# Fitting a nanobody to an ABM domain-containing protein

How can a binder grip a surface that mixes exposed charges with small nonpolar patches? This site on the target, an ABM domain-containing protein from Acidimicrobiales, spreads glutamates and arginines across helices, loops and strands. Covering them displaces water, so buried polar groups need new partners.

Target sequence: MDVSTIAIATFRCSPEGRSALTDFLSGEEGLSVTRAYEGAIRIETLLSNDSDDVILYEEWESVEHHQAYLGWRVETGLADFMSSNGIEFEISYHELSSI

Starting nanobody: QVQLVESGGGLVQAGGSLRLSCAASGSIYSIYTMGWYRQAPGKQRELVAAILSERYTEYADSVKGRFTISRDNAKNTVYLQMNSLKPGDTAVYYCNLKQWINNYRRRYWGQGTQVTVSS

The predicted pose of the binder on its target:
């Protein structure tokens, strides 16, 4: 498998939820851990101008690598964090195009 | 710009122990991981263990409870204590360093050290 995958994680937040999420993502348990996880290649954070959404553009070696990472986050508290802050999120997988 | 020097491999009987070491030098940023991958003949290289910090380590399922990764912050050195070794642990073990430049991963590899576990 030579082709990496792009995971788009969209977090739908209130203003307070966005503040809590961005604090988490920038902290010691946030994206530095994500970047270190096996299979992570590139992680960018996008802050929506038209809503309080936060979008992560993530390049991973495979869908399986990202799913293992997400499973680990869920087991270590992600679901509780999202619920407590009123955050809903979804993940979609994509292939980067040369267009 | 990053050099990794491994040591500690060798031949050991099943049930035995080895300790691998890897020292890093060169252009190393403030946030990076070190770890160990292994490759047996005819197989793909696989993660064994990695450490970002004292609080964040990763292990392959096949080695949990038997292997322990640690680092000496003063020496930029990572260690892999391998206990209860099995013939299936036989492989070339590669030291690895990962750091990020403009949010892109950069990986660096050692030369590899042979670990052979006889039954």
């Amino acid at each position: 498998m030579d082709v990496s995958t792009i995971a788009i994680a969209t977090f739908r937040c209130s203003p307070e939820g966005r503040s809590a999420l961005t604090d988490f993502l920038s902290g010691e348990e946030g994206l530095s851990v994500t970047r270190a996880y096996e299979g992570a290649i590139r992680i960018e954070t996008l802050l929506s101008n038209d809503s309080d959404d936060v979008i992560l553009y993530e390049e991973w070696e495979s869908v399986e690598h990202h799913q293992a990472y997400l499973g680990w986050r869920v087991e270590t508290g992600l679901a509780d964090f999202m619920s407590s802050n009123g955050i809903e999120f979804e993940i979609s997988y994509h292939e980067l195009s040369s267009i | 710009q990053v050099q990794l020097v491994e040591s500690g491999g060798g031949l050991v009987q099943a049930g035995g122990s080895l300790r691998l070491s890897c020292a890093a030098s060169g252009s190393i940023y403030s946030i990076y991981t070190m770890g160990w991958y292994r490759q047996a003949p005819g197989k793909q290289r696989e993660l064994v263990a990695a450490i970002l910090s004292e609080r964040y380590t990763e292990y392959a399922d096949s080695v949990k409870g038997r292997f322990t990764i640690s680092r000496d912050n003063a020496k930029n050195t990572v260690y892999l204590q391998m206990n209860s070794l099995k013939p299936g642990d036989t492989a070339v073990y590669y030291c690895n360093l990962k750091q990020w430049i403009n949010n892109y991963r950069r990986r660096y590899w050692g030369q590899g050290t042979q670990v052979t576990v006889s039954s």

All structures and binding outcomes here come from computation, and none has been checked by experiment. Residues are numbered sequentially along each chain, not by an antibody scheme. Each round mutates the working design, the best nanobody so far, and is judged against it.

## The binding loops and their acidic neighbors

What happens with glycine in place of Tyr56 and serine in place of Asn103? In CDR2, Tyr56 rests against the target's Glu29 and Val33, while Asn103 in CDR3 hydrogen-bonds to target Arg35 and Glu44. The variant is a far poorer predicted binder, with no reliable placement on the target. Both mutations shorten contacting side chains, so either could be responsible.

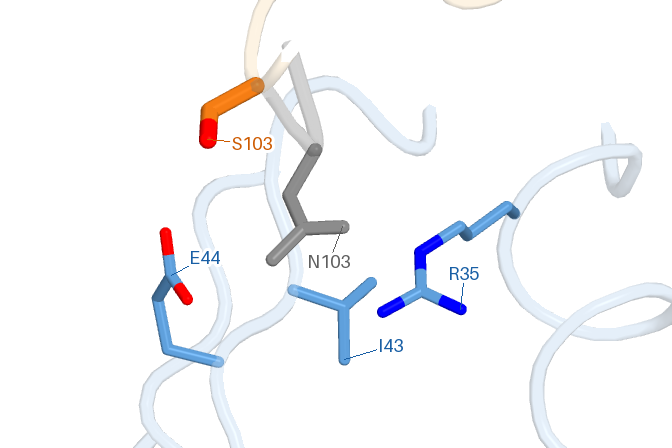
Serine (orange) in place of Asn103 (gray), overlaid on the earlier pose, with target Arg35, Ile43 and Glu44 in blue. Each close-up shows one of several predicted models, with close polar atoms joined by dashes; the text goes by what most predictions agree on, which may be fewer bonds.

How does the nanobody fare with glutamate in place of Asn103 and histidine in place of Arg107? Asn103 bonds to target Arg35 and Glu44, and Arg107 forms a salt bridge with target Glu61. This pair makes a much poorer predicted binder whose position is uncertain. A new acid may repel Glu44, and mostly neutral histidine is unlikely to preserve the salt bridge.

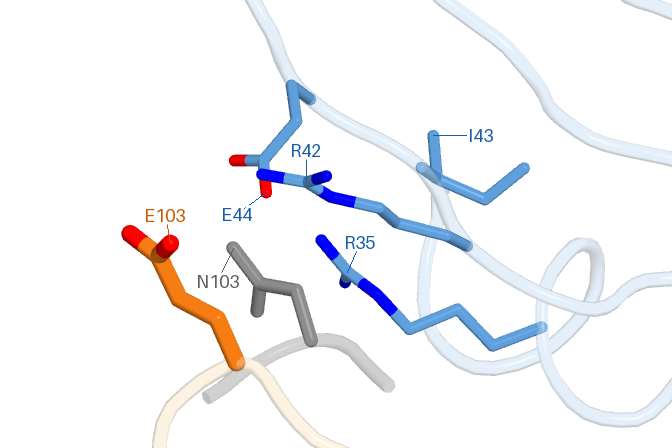
Glutamate in place of Asn103, overlaid on the earlier pose beside target Arg35, Arg42, Ile43 and Glu44.

What about aspartate in place of Ile31, a CDR1 residue with no steady target contact? The result is a better predicted binder and becomes the working design. Asp31 has no steady partner either, but binder Leu52 now meets target Tyr37 and binder Arg55 lies against target Glu29. Meanwhile, binder Tyr56 leaves target Val33, and binder Glu54 approaches the like-charged target Glu28. These mixed shifts do not clearly explain the gain.

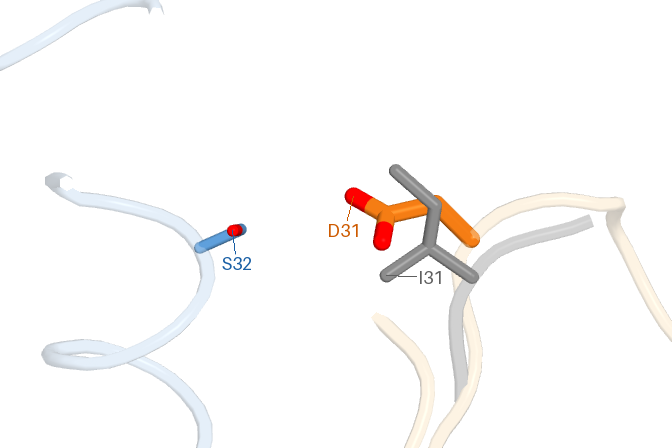
Aspartate in place of Ile31, near target Ser32.

Does glutamine in place of Glu58 make a difference? This CDR2 glutamate touches target Tyr37 and hydrogen-bonds to the backbone of target Glu38. The mutation yields a better predicted binder and is kept. Glutamine preserves both contacts, and binder Glu54 no longer sits close to target Glu28. Removing a negative charge beside an acidic loop probably eases repulsion.

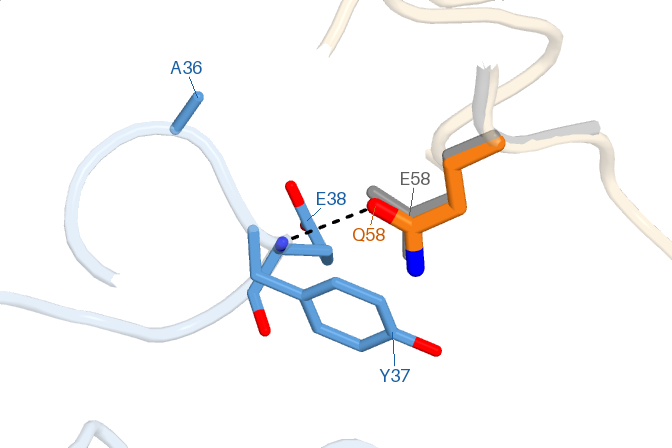
Glutamine in place of Glu58, with target Ala36, Tyr37 and Glu38.

## Around the helix at target Ala36

What follows from asparagine in place of Lys98, the CDR3 residue that hydrogen-bonds to the backbone of target Ala36? The nanobody becomes a far poorer predicted binder. Asn98 finds no lasting contact, and the bond from binder Ser53 to target Glu29 also disappears. Asparagine is probably too short to reach the end of the helix, where exposed carbonyl oxygens suit lysine's positive tip.

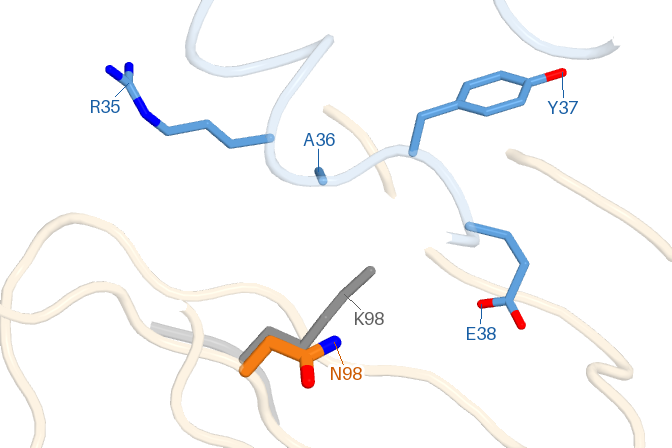
Asparagine in place of Lys98, with target Arg35, Ala36, Tyr37 and Glu38.

Ser53 in CDR2 hydrogen-bonds to target Glu29, so what does tyrosine in place of Ser53 do? It gives a much poorer predicted binder. The tyrosine bonds to and leans on target Ser32, and other contacts appear, including salt bridges to target Glu29 and Glu38. However, binder Leu52 loses target Tyr37, and binder Lys98 loses the target Ala36 backbone. The bulky ring seems to shift the interface in a way the new contacts cannot repay.

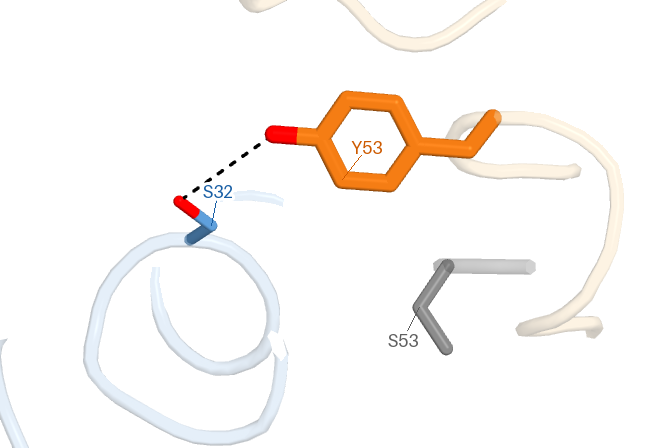
Tyrosine in place of Ser53 beside target Ser32, with the earlier binder overlaid on the new pose.

What is the effect of serine in place of Thr33, a CDR1 residue that only grazes target Ala36? The variant is about as good a predicted binder as the working design, which keeps its threonine. Serine brushes Ala36 just as lightly, suggesting that threonine's extra methyl group contributes little.

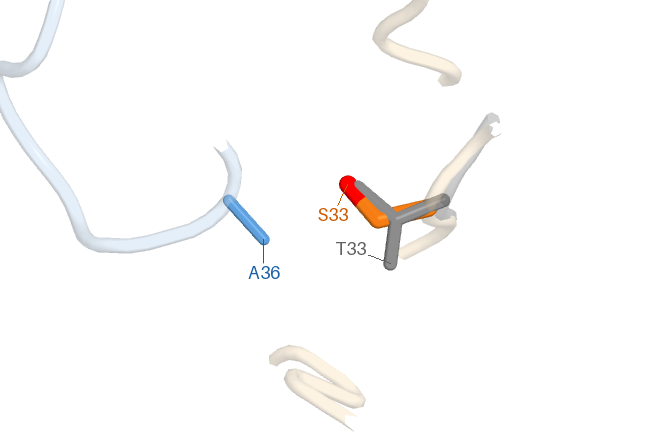
Serine in place of Thr33, next to target Ala36.

How do isoleucine in place of Leu52 and phenylalanine in place of Lys98 work together? Leu52 in CDR2 nestles among target Val33, Ala36, Tyr37 and Trp72, and Lys98 bonds to the Ala36 backbone. A far poorer predicted binder results, with no dependable bound structure. Phenylalanine's side chain cannot donate that hydrogen bond, and isoleucine's earlier branch may fit the patch badly, but the effects cannot be separated.

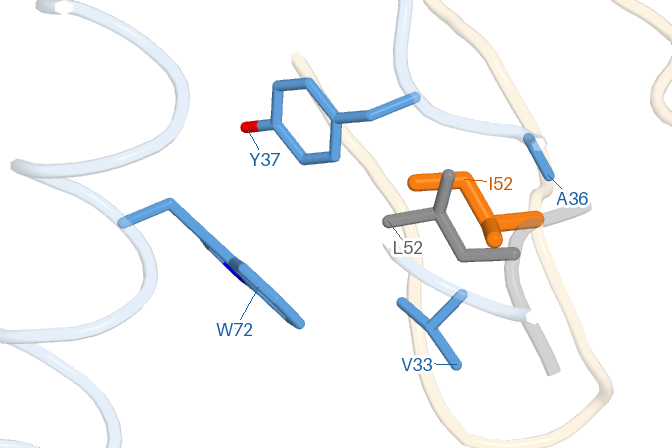
Isoleucine in place of Leu52, with target Val33, Ala36, Tyr37 and Trp72.

And proline in place of Leu52 alone, facing that same nonpolar patch? This too is a much poorer predicted binder, and its contacts cannot be read with confidence. Proline has less reach and restricts the backbone, so it may both uncover the patch and distort CDR2.

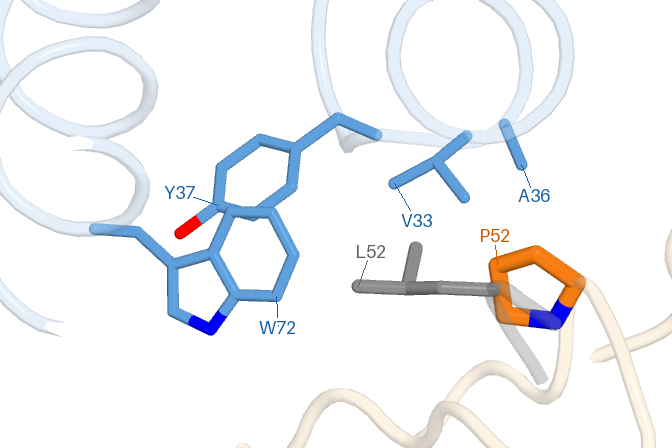
Proline in place of Leu52, overlaid on the earlier pose among target Val33, Ala36, Tyr37 and Trp72.

## The loop at target Glu38 and the interface rim

What comes of glutamate in place of Gln58 with phenylalanine in place of Trp100? Gln58 contacts target Tyr37 and the Glu38 backbone, while Trp100 in CDR3 lies against target Arg35. The combination is a poorer predicted binder. Glu58 only skims its partners, and the binder's framework Leu47 loses target Glu38, although Phe100 touches target Arg35, Ala40 and Ile41. Renewed repulsion would agree with the earlier result at position 58, but the smaller ring may also matter.

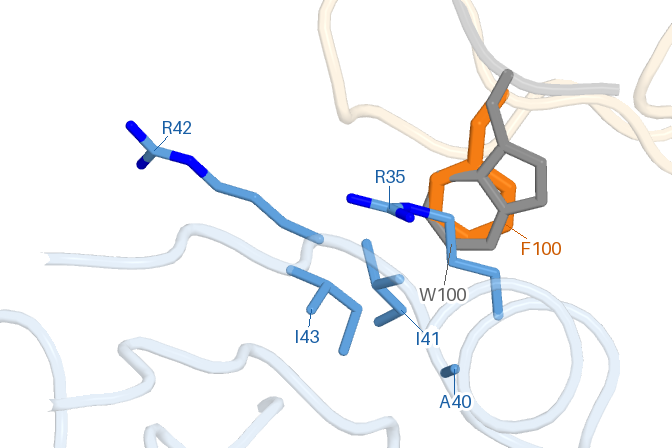
Phenylalanine in place of Trp100, with target Arg35 and Ala40 through Ile43.

What if the binder has glycine in place of Arg55 and asparagine in place of Arg105? Arg55 touches target Glu29, while Arg105 bonds to the backbone of target Ala40 and Ile41 and pairs with target Glu61. The variant is a far poorer predicted binder, and the model cannot place it securely. Losing positive charge opposite glutamates is a plausible cause, and glycine may also loosen CDR2.

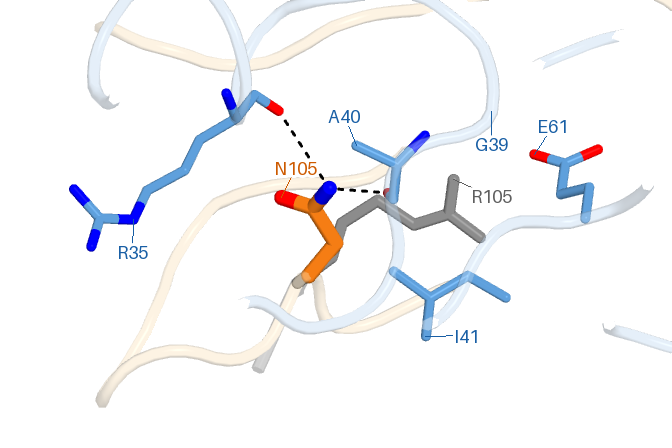
Asparagine in place of Arg105, with target Arg35, Gly39, Ala40, Ile41 and Glu61.

Do serine in place of Thr57 and histidine in place of Arg106 matter, when neither original residue steadily touches the target? Together they make a better predicted binder, and both are carried forward. The new residues, in CDR2 and CDR3, also lack steady contacts, and binder Glu54 again nears target Glu28. The contacts leave this gain unexplained.

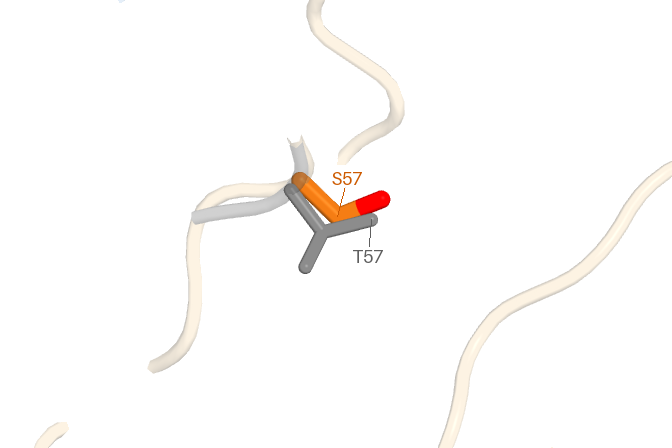
Serine in place of Thr57, with no target residue close enough to draw.

What happens when serine in place of Thr33 is joined by aspartate in place of Gln99? Thr33 now rests on target Ala36, while Gln99 in CDR3 has no regular target partner. This is a better predicted binder and takes over as the working design. Ser33 stays on Ala36, and Asp99 makes no steady contact. Elsewhere, binder Asp31 gains a hydrogen bond to target Ser32 and a salt bridge to target Arg35, whose backbone now bonds to binder Trp100. Some contacts go, including the bridge from binder Arg107 to target Glu61. Serine's earlier lack of effect hints at an indirect role for Asp99, but that mutation is not tested alone.

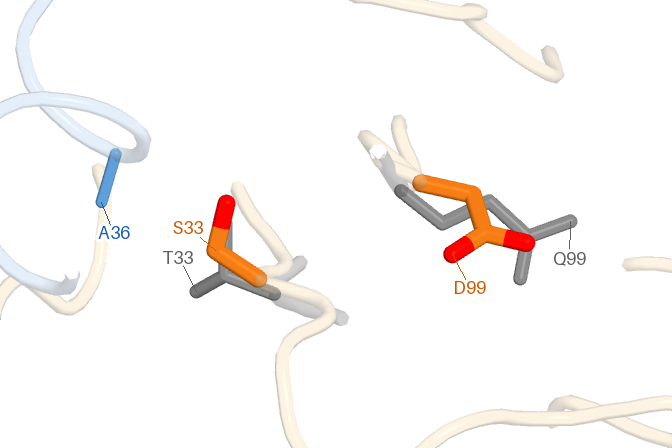
Serine in place of Thr33 and aspartate in place of Gln99, with target Ala36.

How does the design respond to isoleucine in place of Asp31 and leucine in place of Gln58? Asp31 engages target Ser32 and Arg35, and Gln58 meets target Tyr37 and the Glu38 backbone. It becomes a poorer predicted binder. Ile31 holds neither partner, Leu58 keeps only Tyr37, and binder Trp100 loses its bond to the Arg35 backbone. From this round alone, the lost polar contacts at either position could be the cause.

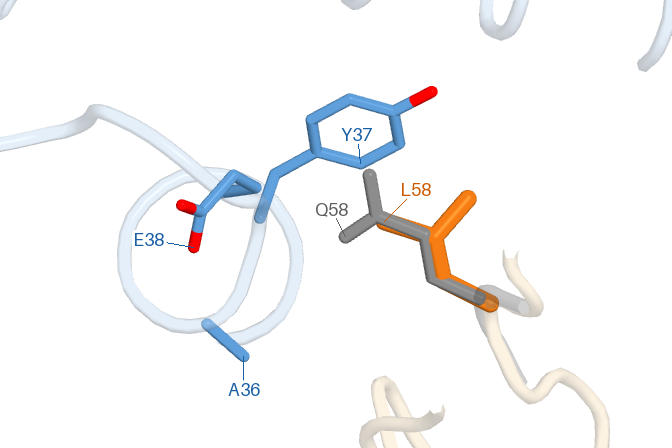
Leucine in place of Gln58, with target Ala36, Tyr37 and Glu38.

What, then, does leucine in place of Gln58 do by itself, beside target Tyr37 and Glu38? The variant is neither a clearly better nor a clearly poorer predicted binder, so glutamine stays. Leucine touches Tyr37 without the backbone bond, which therefore seems dispensable. This points to the loss of Asp31 as the previous round's problem, and suggests that avoiding negative charge is what counts at position 58.

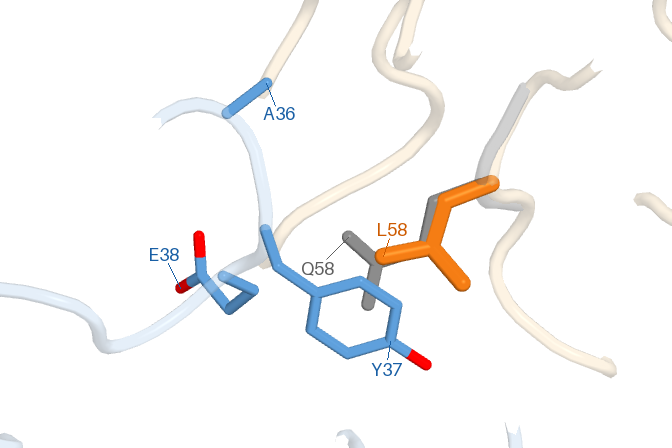
Leucine in place of Gln58 as a single mutation, beside target Ala36, Tyr37 and Glu38.

## The strand at target Ile41 and the neighboring helix

What results from phenylalanine in place of Lys98 plus tryptophan in place of Tyr104? Lys98 bonds to the target Ala36 backbone, and Tyr104 lies along target Arg42 and hydrogen-bonds to it. The outcome is a far poorer predicted binder with no trustworthy bound arrangement. That matches the other variants lacking Lys98, although the larger ring at position 104 may add its own cost.

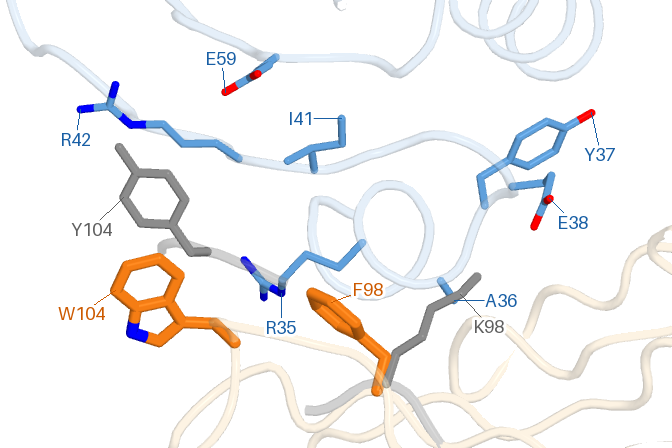
Tryptophan in place of Tyr104 and phenylalanine in place of Lys98, overlaid on the earlier pose near target residues including Ala36, Glu38 and Arg42.

How about leucine in place of Ser33 and glutamate in place of Trp100? Ser33 sits against target Ala36, while Trp100 covers target Arg35 and Ala40 through Ile43. These mutations produce a much poorer predicted binder, whose placement is unresolved. Leucine may crowd the helix, and glutamate would put a charge where a broad ring had been sheltered.

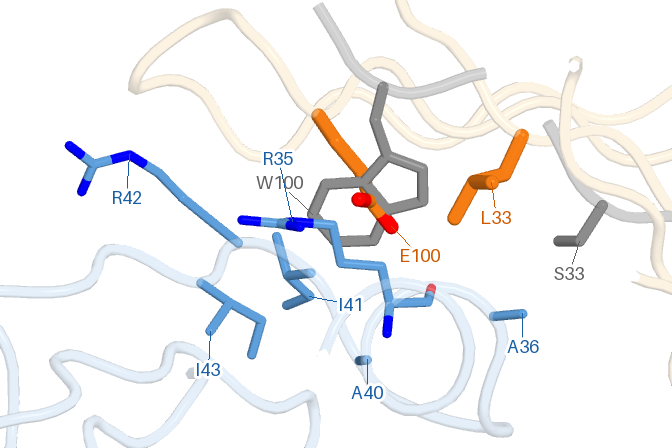
Glutamate in place of Trp100 and leucine in place of Ser33, with target Arg35, Ala36 and Ala40 through Ile43.

What changes with glutamine in place of Asp31 and threonine in place of Arg105? Asp31 bonds to target Ser32 and Arg35, and Arg105 to target Ala40, Ile41 and Glu61. The nanobody is a far poorer predicted binder. Gln31 merely touches Ser32, and Thr105 retains only the packing and backbone pairing with Ile41. Binder Lys98 and Arg107 gain salt bridges to target Glu38 and Glu61, respectively, but these apparently cannot replace the lost charge pairs and hydrogen bonds.

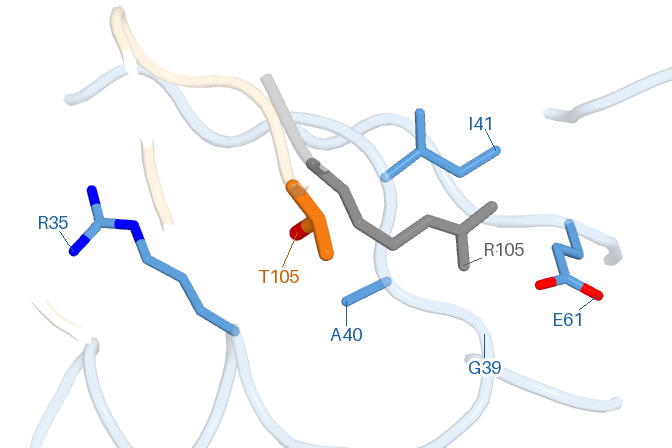
Threonine in place of Arg105, with target Arg35, Gly39, Ala40, Ile41 and Glu61.

Where do alanine in place of Leu52 and glycine in place of Asn103 lead? Leu52 covers target Val33, Ala36, Tyr37 and Trp72, while Asn103 bonds to target Glu44 and pairs backbones with target Ile43. They give a much poorer predicted binder. Ala52 just brushes target Ser32 and Ala36, and Gly103 keeps the backbone pairing but loses Glu44. Binder Tyr56 also parts from target Thr76. Lost side-chain contact at either mutated position probably contributes.

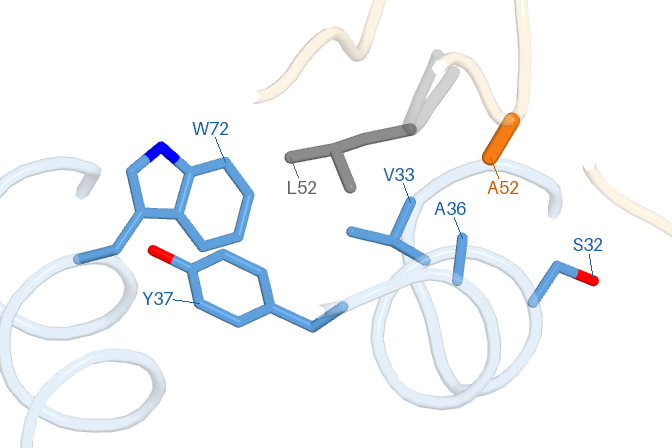
Alanine in place of Leu52, with target Ser32, Val33, Ala36, Tyr37 and Trp72.

## The whole interface

The best design overall carries aspartate in place of Ile31, serine in place of Thr33 and of Thr57, glutamine in place of Glu58, aspartate in place of Gln99 and histidine in place of Arg106. It is a far better predicted binder than the starting nanobody, and its interface is modeled with confidence.

Final nanobody: QVQLVESGGGLVQAGGSLRLSCAASGSIYSDYSMGWYRQAPGKQRELVAAILSERYSQYADSVKGRFTISRDNAKNTVYLQMNSLKPGDTAVYYCNLKDWINNYRHRYWGQGTQVTVSS

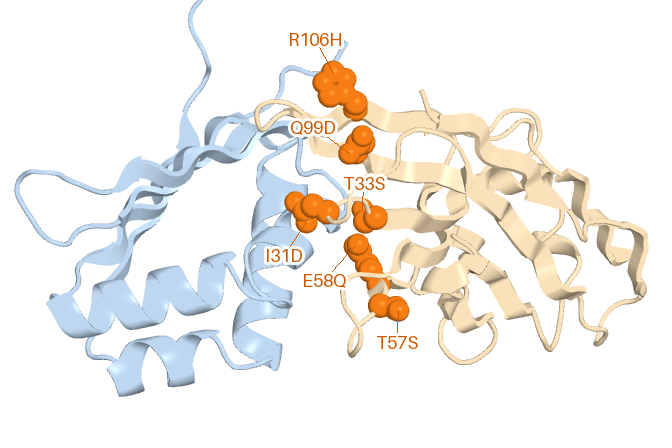
The final complex, with the target pale blue, the binder pale orange and side chains that differ from the start as orange spheres.

The predictions favor a binder with closely fitted nonpolar contacts and well-placed charges around them. On the helical side, that means leucine at binder position 52 against target Val33, Ala36, Tyr37 and Trp72, and lysine at 98 reaching the Ala36 backbone. Small side chains suit binder positions 33 and 53, and aspartate at 31 complements target Ser32 and Arg35. Binder position 58 does best uncharged, with glutamine and leucine about equal.

Along the strands, the favored binder keeps the broad ring of Trp100, with Asn103 facing target Glu44, Tyr104 on target Arg42 and Arg105 paired with target Glu61. These preferences are less certain, because each of those positions changes only alongside another.

The predictions argue against shortening Lys98, putting proline at 52, adding bulk at 53 or placing an acid at 58. They also favor exploring binder positions outside the contact surface, where mutations can improve modeled binding without steadily touching the target.